# A nanobody against taurine–pyruvate aminotransferase

The target, taurine–pyruvate aminotransferase: MACAVALANIQIIQSQNLVGHVHDDVGPYLAEAYALLGEHPLVGAAETCGLMGALLLVQDKAKLTPFDAAVGIGMVCRGHCFANGLIMRAVGNRMIIAPPLVITRRQIDEMVALIRRCLDLTLADVRRNGWDR

The starting nanobody: QVQLQESGGGLVQAGGSLRLSCAASGNTSSISIMGWYRQAPGKEREFVAGINRVRLTLYADSVKGRFTISRDNAKNTVYLQMNSLKPEDTAVYYCAVRVLSGRVVYYPSAYWGQGTQVTVSS

Co-folded model of the target and the binder:
Amino acid sequence: MACAVALANIQIIQSQNLVGHVHDDVGPYLAEAYALLGEHPLVGAAETCGLMGALLLVQDKAKLTPFDAAVGIGMVCRGHCFANGLIMRAVGNRMIIAPPLVITRRQIDEMVALIRRCLDLTLADVRRNGWDR
Amino acid sequence: QVQLQESGGGLVQAGGSLRLSCAASGNTSSISIMGWYRQAPGKEREFVAGINRVRLTLYADSVKGRFTISRDNAKNTVYLQMNSLKPEDTAVYYCAVRVLSGRVVYYPSAYWGQGTQVTVSS
């Protein structure tokens, strides 16, 4: 059973040229979009590999000062993402996103806009709770 | 390894326009984001606008609809067209460039220009 599913997945990847799609089109596009998204005040670093993206959330962007672990800033941001229909994994102060291989440039634009909205909501929480002090 | 030269600042009356330019030279092959920050006296430096290699743009809410960022990738030059200027836009405007190192951008690691003064009189 598992081998048949794996073979079907390989055939889909090859027939739709998903490696080429990711390597030559949407992967580089996502990397540029994540880099620009990192201009948000909460983001200290942006990293991508293929379609996997990570944003490091920081208290002080100039010094890369981390939030106190008790704040749970990654989980705060994850909560906003879930409430807005974006599934994101929080690992410490990092937000990790892995969209599907078939994602388009337009869908990346929509995802990035939604990520920015969630970061804005998180920043509002930071300021309201004094976590930036 | 990246040098930035801004130009285009000056004095203008409220409602007027200015166009800033910033040319990057040196080791420019890894440049990802080109953009503008500003700093008014007694305030922290703030993001104004940014543009990446695929020409996606980001604007601070305070300038959206009034400022337009663009870039010429062949010349490694970024422009900021500033329309409907207000006295609160008065600041030193800094060109900023961020490079993609491998697959990572670290936001403390920017190349900065020397700044150009923009003054908007009422």

The site on the target includes a helical face bearing Tyr29, Glu32, Leu36 and Glu39, a nearby Arg116, and a strand from Gly44 to Cys49. The nanobody meets the helices mainly through CDR1, CDR2 and its framework, while CDR3 follows the strand. Residues are numbered sequentially along each chain, not by an antibody scheme.

All structures and binding outcomes here are computed predictions, and none comes from an assay. Each variant is compared with the baseline, the best design so far.

## CDR2 and its surroundings

Do the nanobody swaps Ser32→Asn and Leu58→Met compromise binding?

No, predicted binding is about the same, and the baseline stays. Asn32 hydrogen-bonds to the target's Glu32, as serine does. Met58 keeps leucine's contacts with the target's Leu36 and Arg116 and also reaches Glu39 and His40, but the wider reach brings no evident benefit.

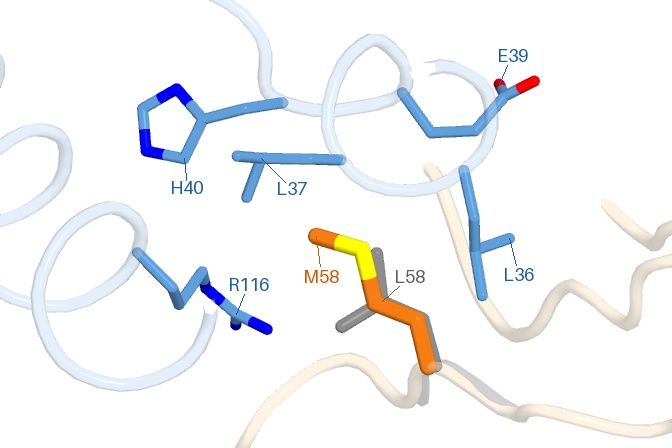
Leu58→Met beside the target's Leu36, Glu39, His40 and Arg116, with the old side chain gray, the new one orange and target residues blue. Throughout, dashed lines are the polar contacts of just the one model drawn; a bond that most other predictions lack is treated as absent in the text.

Would Leu58→Phe with Pro108→Tyr be expected to raise or lower binding?

Lower it, most likely. Phe58 spreads onto the target's Glu39 and His40 much as methionine does, and Tyr108 rests against the target's Ala62 and Leu64 like proline. The contacts do not explain the decline, and neither swap is kept.

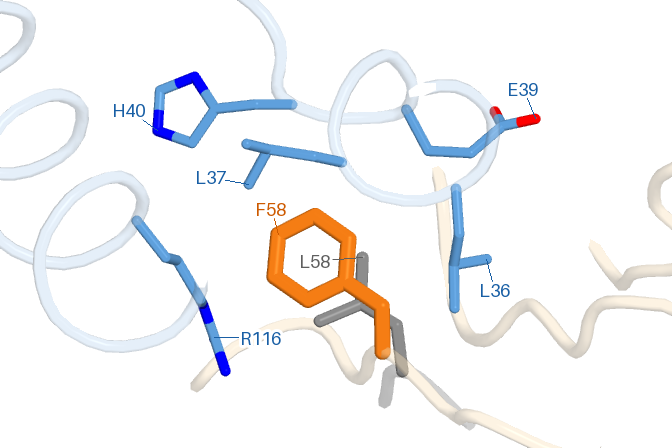
Leu58→Phe among the target's Leu36, Glu39, His40 and Arg116.

Is Leu56→Arg with Arg98→Phe a favorable change?

No, it is predicted to be very unfavorable, and the variant cannot be placed reliably on the target. In the baseline, Leu56 lies against the target's Tyr29 and Ala33, while Arg98 forms a salt bridge with the target's Glu39. Putting a charge on a nonpolar patch could be costly, as could removing the ion pair.

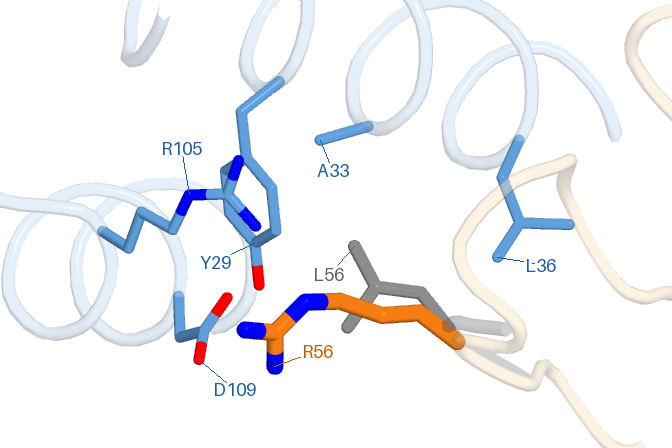
Leu56→Arg, laid onto the baseline's pose, near the target's Tyr29, Ala33 and Leu36.

Is binding worse or better with Asn52→Tyr, Leu56→Phe, Arg103→Ser and Tyr107→Asn?

Far worse in the prediction, with no trustworthy bound arrangement. The baseline's Asn52 and Leu56 touch the helical face, and its Arg103 pairs backbones with the target's Thr48. Its Tyr107 nestles among the target's Gly38, Glu39, Val43 to Ala46 and Lys61. Asparagine probably cannot fill that space, though any of the swaps may contribute.

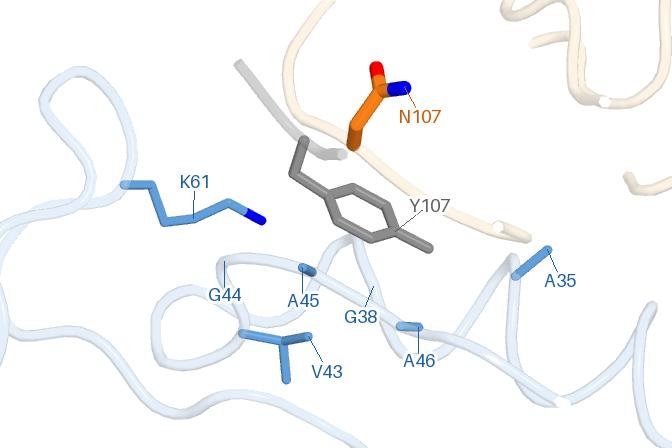
Tyr107→Asn with the target's Ala35, Gly38, Val43 to Ala46 and Lys61.

Do Asn52→Asp and Thr57→Ile weaken binding?

Yes, modelled binding is much weaker. Asn52 hydrogen-bonds to the backbone of the target's Glu32, whereas aspartate loses that bond and sets one negative charge beside another. Repulsion is a plausible cause, since Ile57, like threonine, only grazes the target's Leu36. Farther away, the nanobody's Tyr107 also loses its hydrogen bond to the target's Ala35.

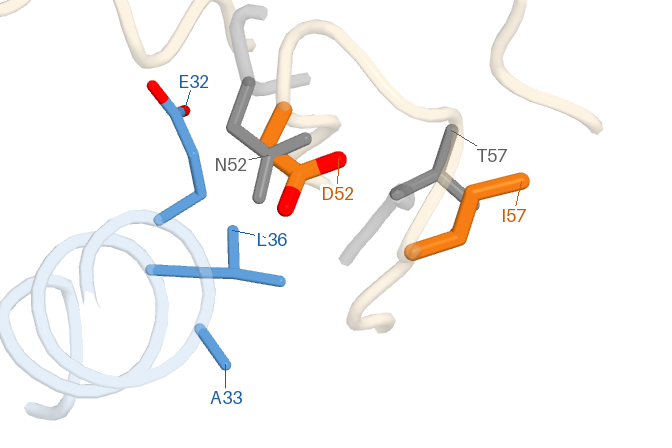
Asn52→Asp and Thr57→Ile near the target's Glu32, Ala33 and Leu36.

## CDR1 and CDR2 on the helical face

Relative to the baseline, should Ile33→Thr and Val54→Met raise or lower binding?

They are expected to raise it, and this variant becomes the baseline. Thr33 retains isoleucine's contacts with the target's Ala35 and Leu36 and adds a hydrogen bond to Glu39. Met54, like valine, leans on the target's Tyr29 and Glu32. A hydroxyl beside an acid may account for the gain, but neither swap is tested alone.

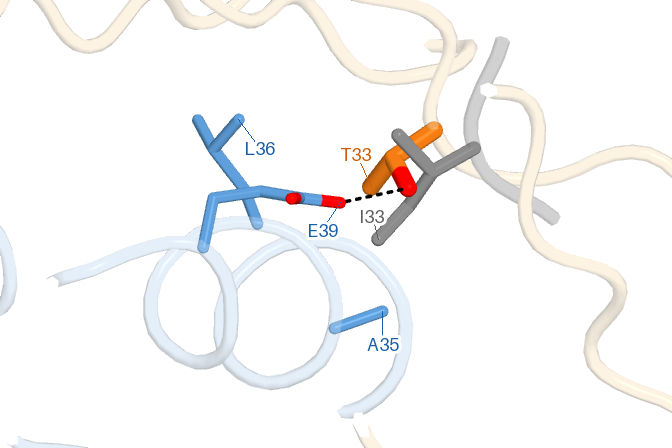
Ile33→Thr beside the target's Ala35, Leu36 and Glu39.

Are Asn52→Val and Leu56→Met favorable for binding?

Yes, the prediction is favorable, and both are carried forward. Val52 gives up asparagine's hydrogen bond but stays against the target's Glu32 and Leu36. Met56 keeps the target's Ala33 and trades Leu36 and Val112 for Tyr29 and Glu32.

The target's Glu32 also gains a hydrogen bond from the backbone of the nanobody's Met54, while losing its bonds to the nanobody's Ser32 and Arg53. Fit may matter more here than any one polar bond.

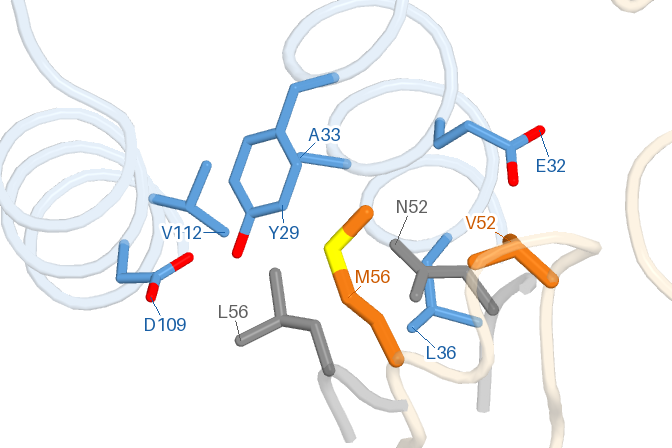
Asn52→Val and Leu56→Met facing the target's Tyr29, Glu32, Ala33 and Leu36.

## CDR3 along the strand

Does binding get worse or better with Val104→Leu and Val105→Pro?

Much worse, as computed, and the nanobody's placement becomes uncertain. In the baseline, Val104 touches the target's Glu47, and Val105 makes a backbone hydrogen bond with the target's Ala46. Proline lacks an amide hydrogen and constrains the chain, so it may disrupt this pairing, though leucine could share the blame.

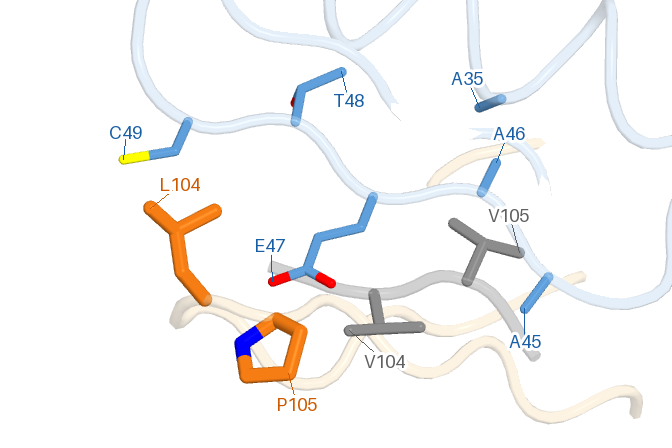
Val104→Leu and Val105→Pro, laid onto the baseline's pose, along the target's Ala45 to Cys49.

Is binding compromised by Tyr106→Arg and Tyr107→His?

Yes, it is predicted to suffer. Arg106 only brushes the target's Ala45, on which Tyr106 rests. His107 preserves the backbone bond to the target's Gly44 and the contact with Lys61, but loses tyrosine's other packing and its hydrogen bond to the target's Ala35. The smaller ring seems too short for this site.

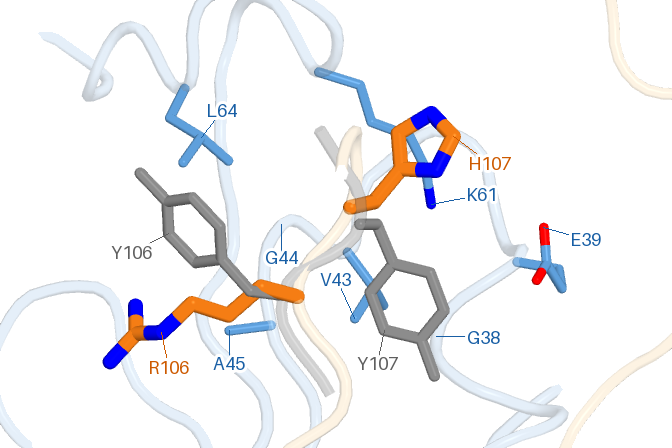
Tyr106→Arg and Tyr107→His near the target's Gly38, Gly44, Ala45 and Lys61.

## Across the helices and strand

Would Met56→Glu and Val104→Ser be expected to raise binding or lower it?

Most likely lower it, and by a lot, with no dependable complex emerging. The baseline's Met56 covers the target's Tyr29, Glu32 and Ala33, so glutamate would bring an acid close to another acid. Serine may also forfeit valine's packing against the target's Glu47.

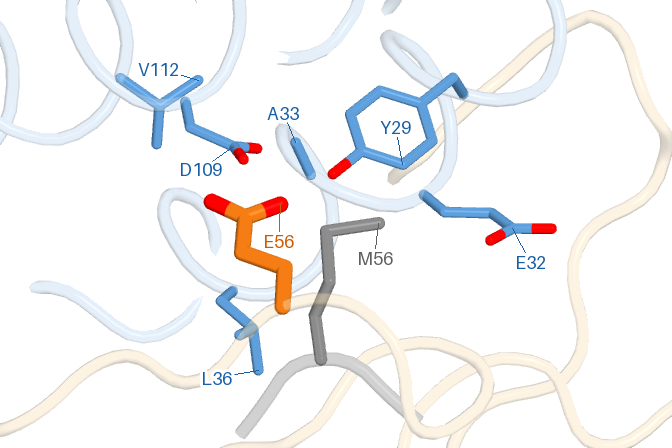
Met56→Glu with the target's Tyr29, Glu32, Ala33 and Asp109.

Is the combination of Thr33→His, Met56→Leu, Leu58→Glu and Pro108→Gly favorable?

Yes, computed binding improves, and all four enter the baseline. Thr33 by now only skims the helix, whereas His33 presses on the target's Ala35 and Leu36 and hydrogen-bonds to Glu39. Glu58 keeps leucine's contacts with the target's Leu36 and Arg116 and adds a salt bridge to that arginine.

Leu56 still covers the target's Tyr29 and Ala33 but leaves Glu32, and Gly108 largely gives up proline's contacts with the target's Ala62 and Leu64. The new polar bonds are a reasonable explanation, although no swap is isolated.

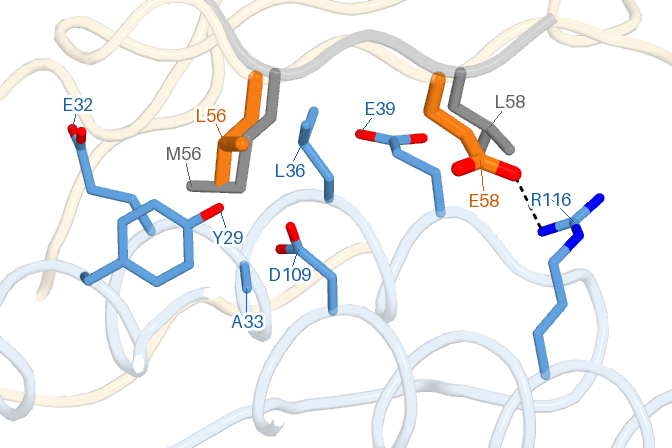
Met56→Leu and Leu58→Glu beside the target's Tyr29, Ala33, Leu36 and Arg116.

Is binding better or worse with Ser32→Asp and Gly50→Arg?

It is predicted to be far worse, and the bound geometry is unreliable. The baseline's Ser32 sits at the fringe of the target's Glu32 and Ala35, and its Gly50 scarcely meets the target's Leu36. Aspartate may be repelled by the glutamate, and arginine may not fit where glycine does.

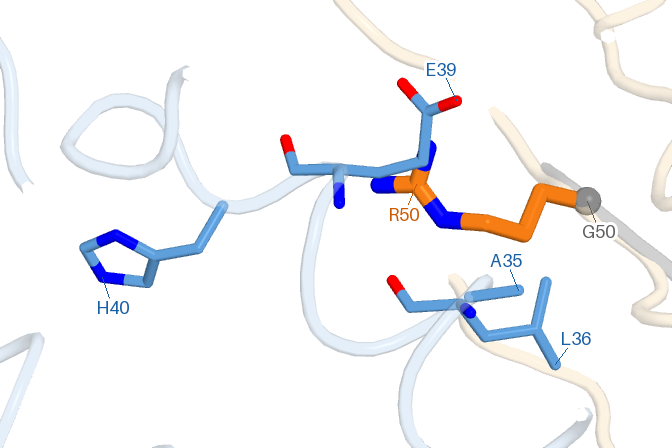
Gly50→Arg, laid onto the baseline's pose, near the target's Leu36, Glu39 and His40.

Do Gly50→Asp and Arg53→Lys impair binding?

Yes, severely, according to a prediction that finds no convincing placement. The baseline's Arg53 bonds to the target's Glu32 through its backbone, which lysine could do too. Suspicion therefore falls on the nanobody's position 50, where room may be scarce, though that position is never changed alone.

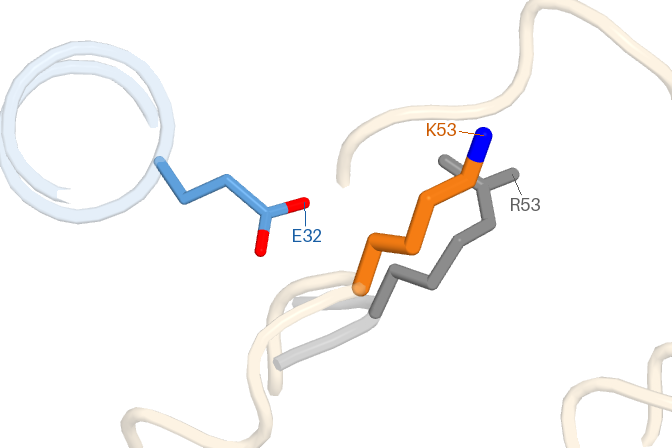
Arg53→Lys, laid onto the baseline's pose, beside the target's Glu32.

Should binding rise or fall with Ile51→Met and Tyr107→Asp?

It is expected to fall. Met51, like isoleucine, hardly reaches the target's Leu36. Asp107 retains only a glancing contact with the target's Gly44, losing tyrosine's broad packing and its hydrogen bonds. The missing aromatic side chain is the likelier cause, and a regained salt bridge from the nanobody's Arg53 to the target's Glu32 does not appear to compensate.

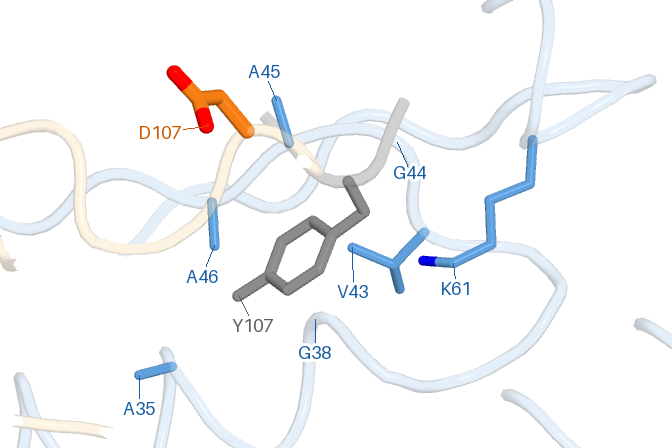
Tyr107→Asp among the target's Ala35, Gly38, Val43 to Ala46 and Lys61.

Is Arg53→Asn with Leu56→Met a favorable change?

No, the modelled effect is strongly unfavorable. Asn53 hydrogen-bonds to the target's Glu32 in place of arginine's backbone bond, and Met56 adds contacts with the target's Glu32 and Leu36. However, the nanobody's Met54 loses its hold on the target's Pro28 and Tyr29 and its backbone bond to Glu32. The nanobody's Arg55 gains a salt bridge to that glutamate but approaches the target's like-charged Arg105. Since Met56 also appears in an earlier improvement, a loop rearrangement involving Asn53 seems more likely to be responsible.

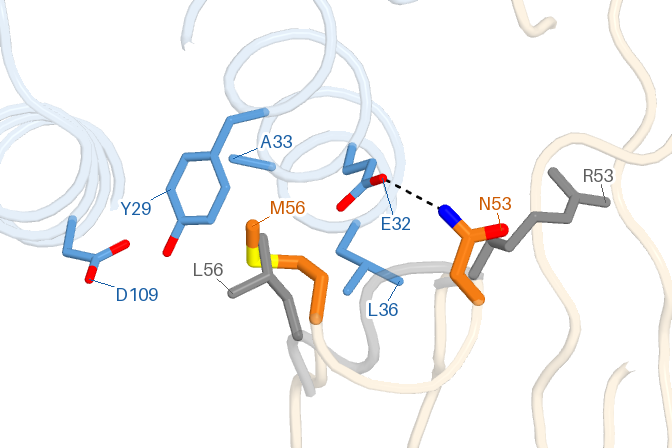
Arg53→Asn and Leu56→Met near the target's Tyr29, Glu32, Ala33 and Leu36.

## The whole interface

The best design carries Ile33→His, Asn52→Val, Val54→Met, Leu58→Glu and Pro108→Gly. It is predicted to bind far better than the starting nanobody, and its interface is modelled with confidence.

Its sequence: QVQLQESGGGLVQAGGSLRLSCAASGNTSSISHMGWYRQAPGKEREFVAGIVRMRLTEYADSVKGRFTISRDNAKNTVYLQMNSLKPEDTAVYYCAVRVLSGRVVYYGSAYWGQGTQVTVSS

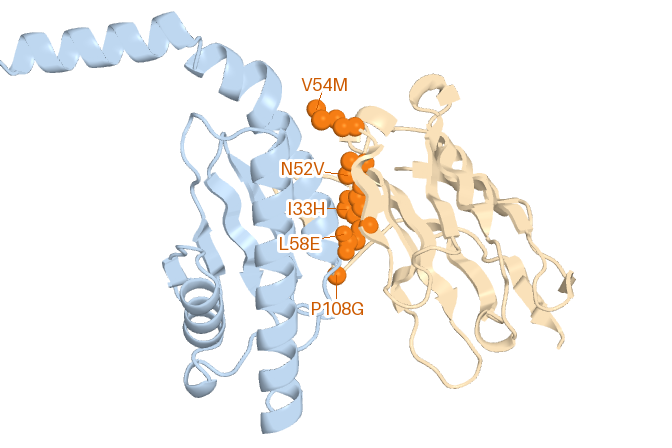
The final complex, with the target pale blue, the nanobody pale orange and side chains that differ from the start as orange spheres.

What does this target want from a binder?

Along the strand, the predictions favor backbone pairing from the nanobody's Val105 and Tyr107 to the target's Ala46 and Gly44, with the tyrosine ring filling the space beside the helix. On the helical face they favor nonpolar side chains at nanobody positions 52, 54 and 56. They also favor partners for the target's charges: the nanobody's His33, Tyr37 and Arg98 for Glu39, and its Glu58 for Arg116.

They disfavor acids near the target's Glu32 and, in the nanobody, charge at 56, charged replacements for Gly50, proline at 105 and smaller residues at 107. Because every variant combines swaps, each of these preferences remains an inference.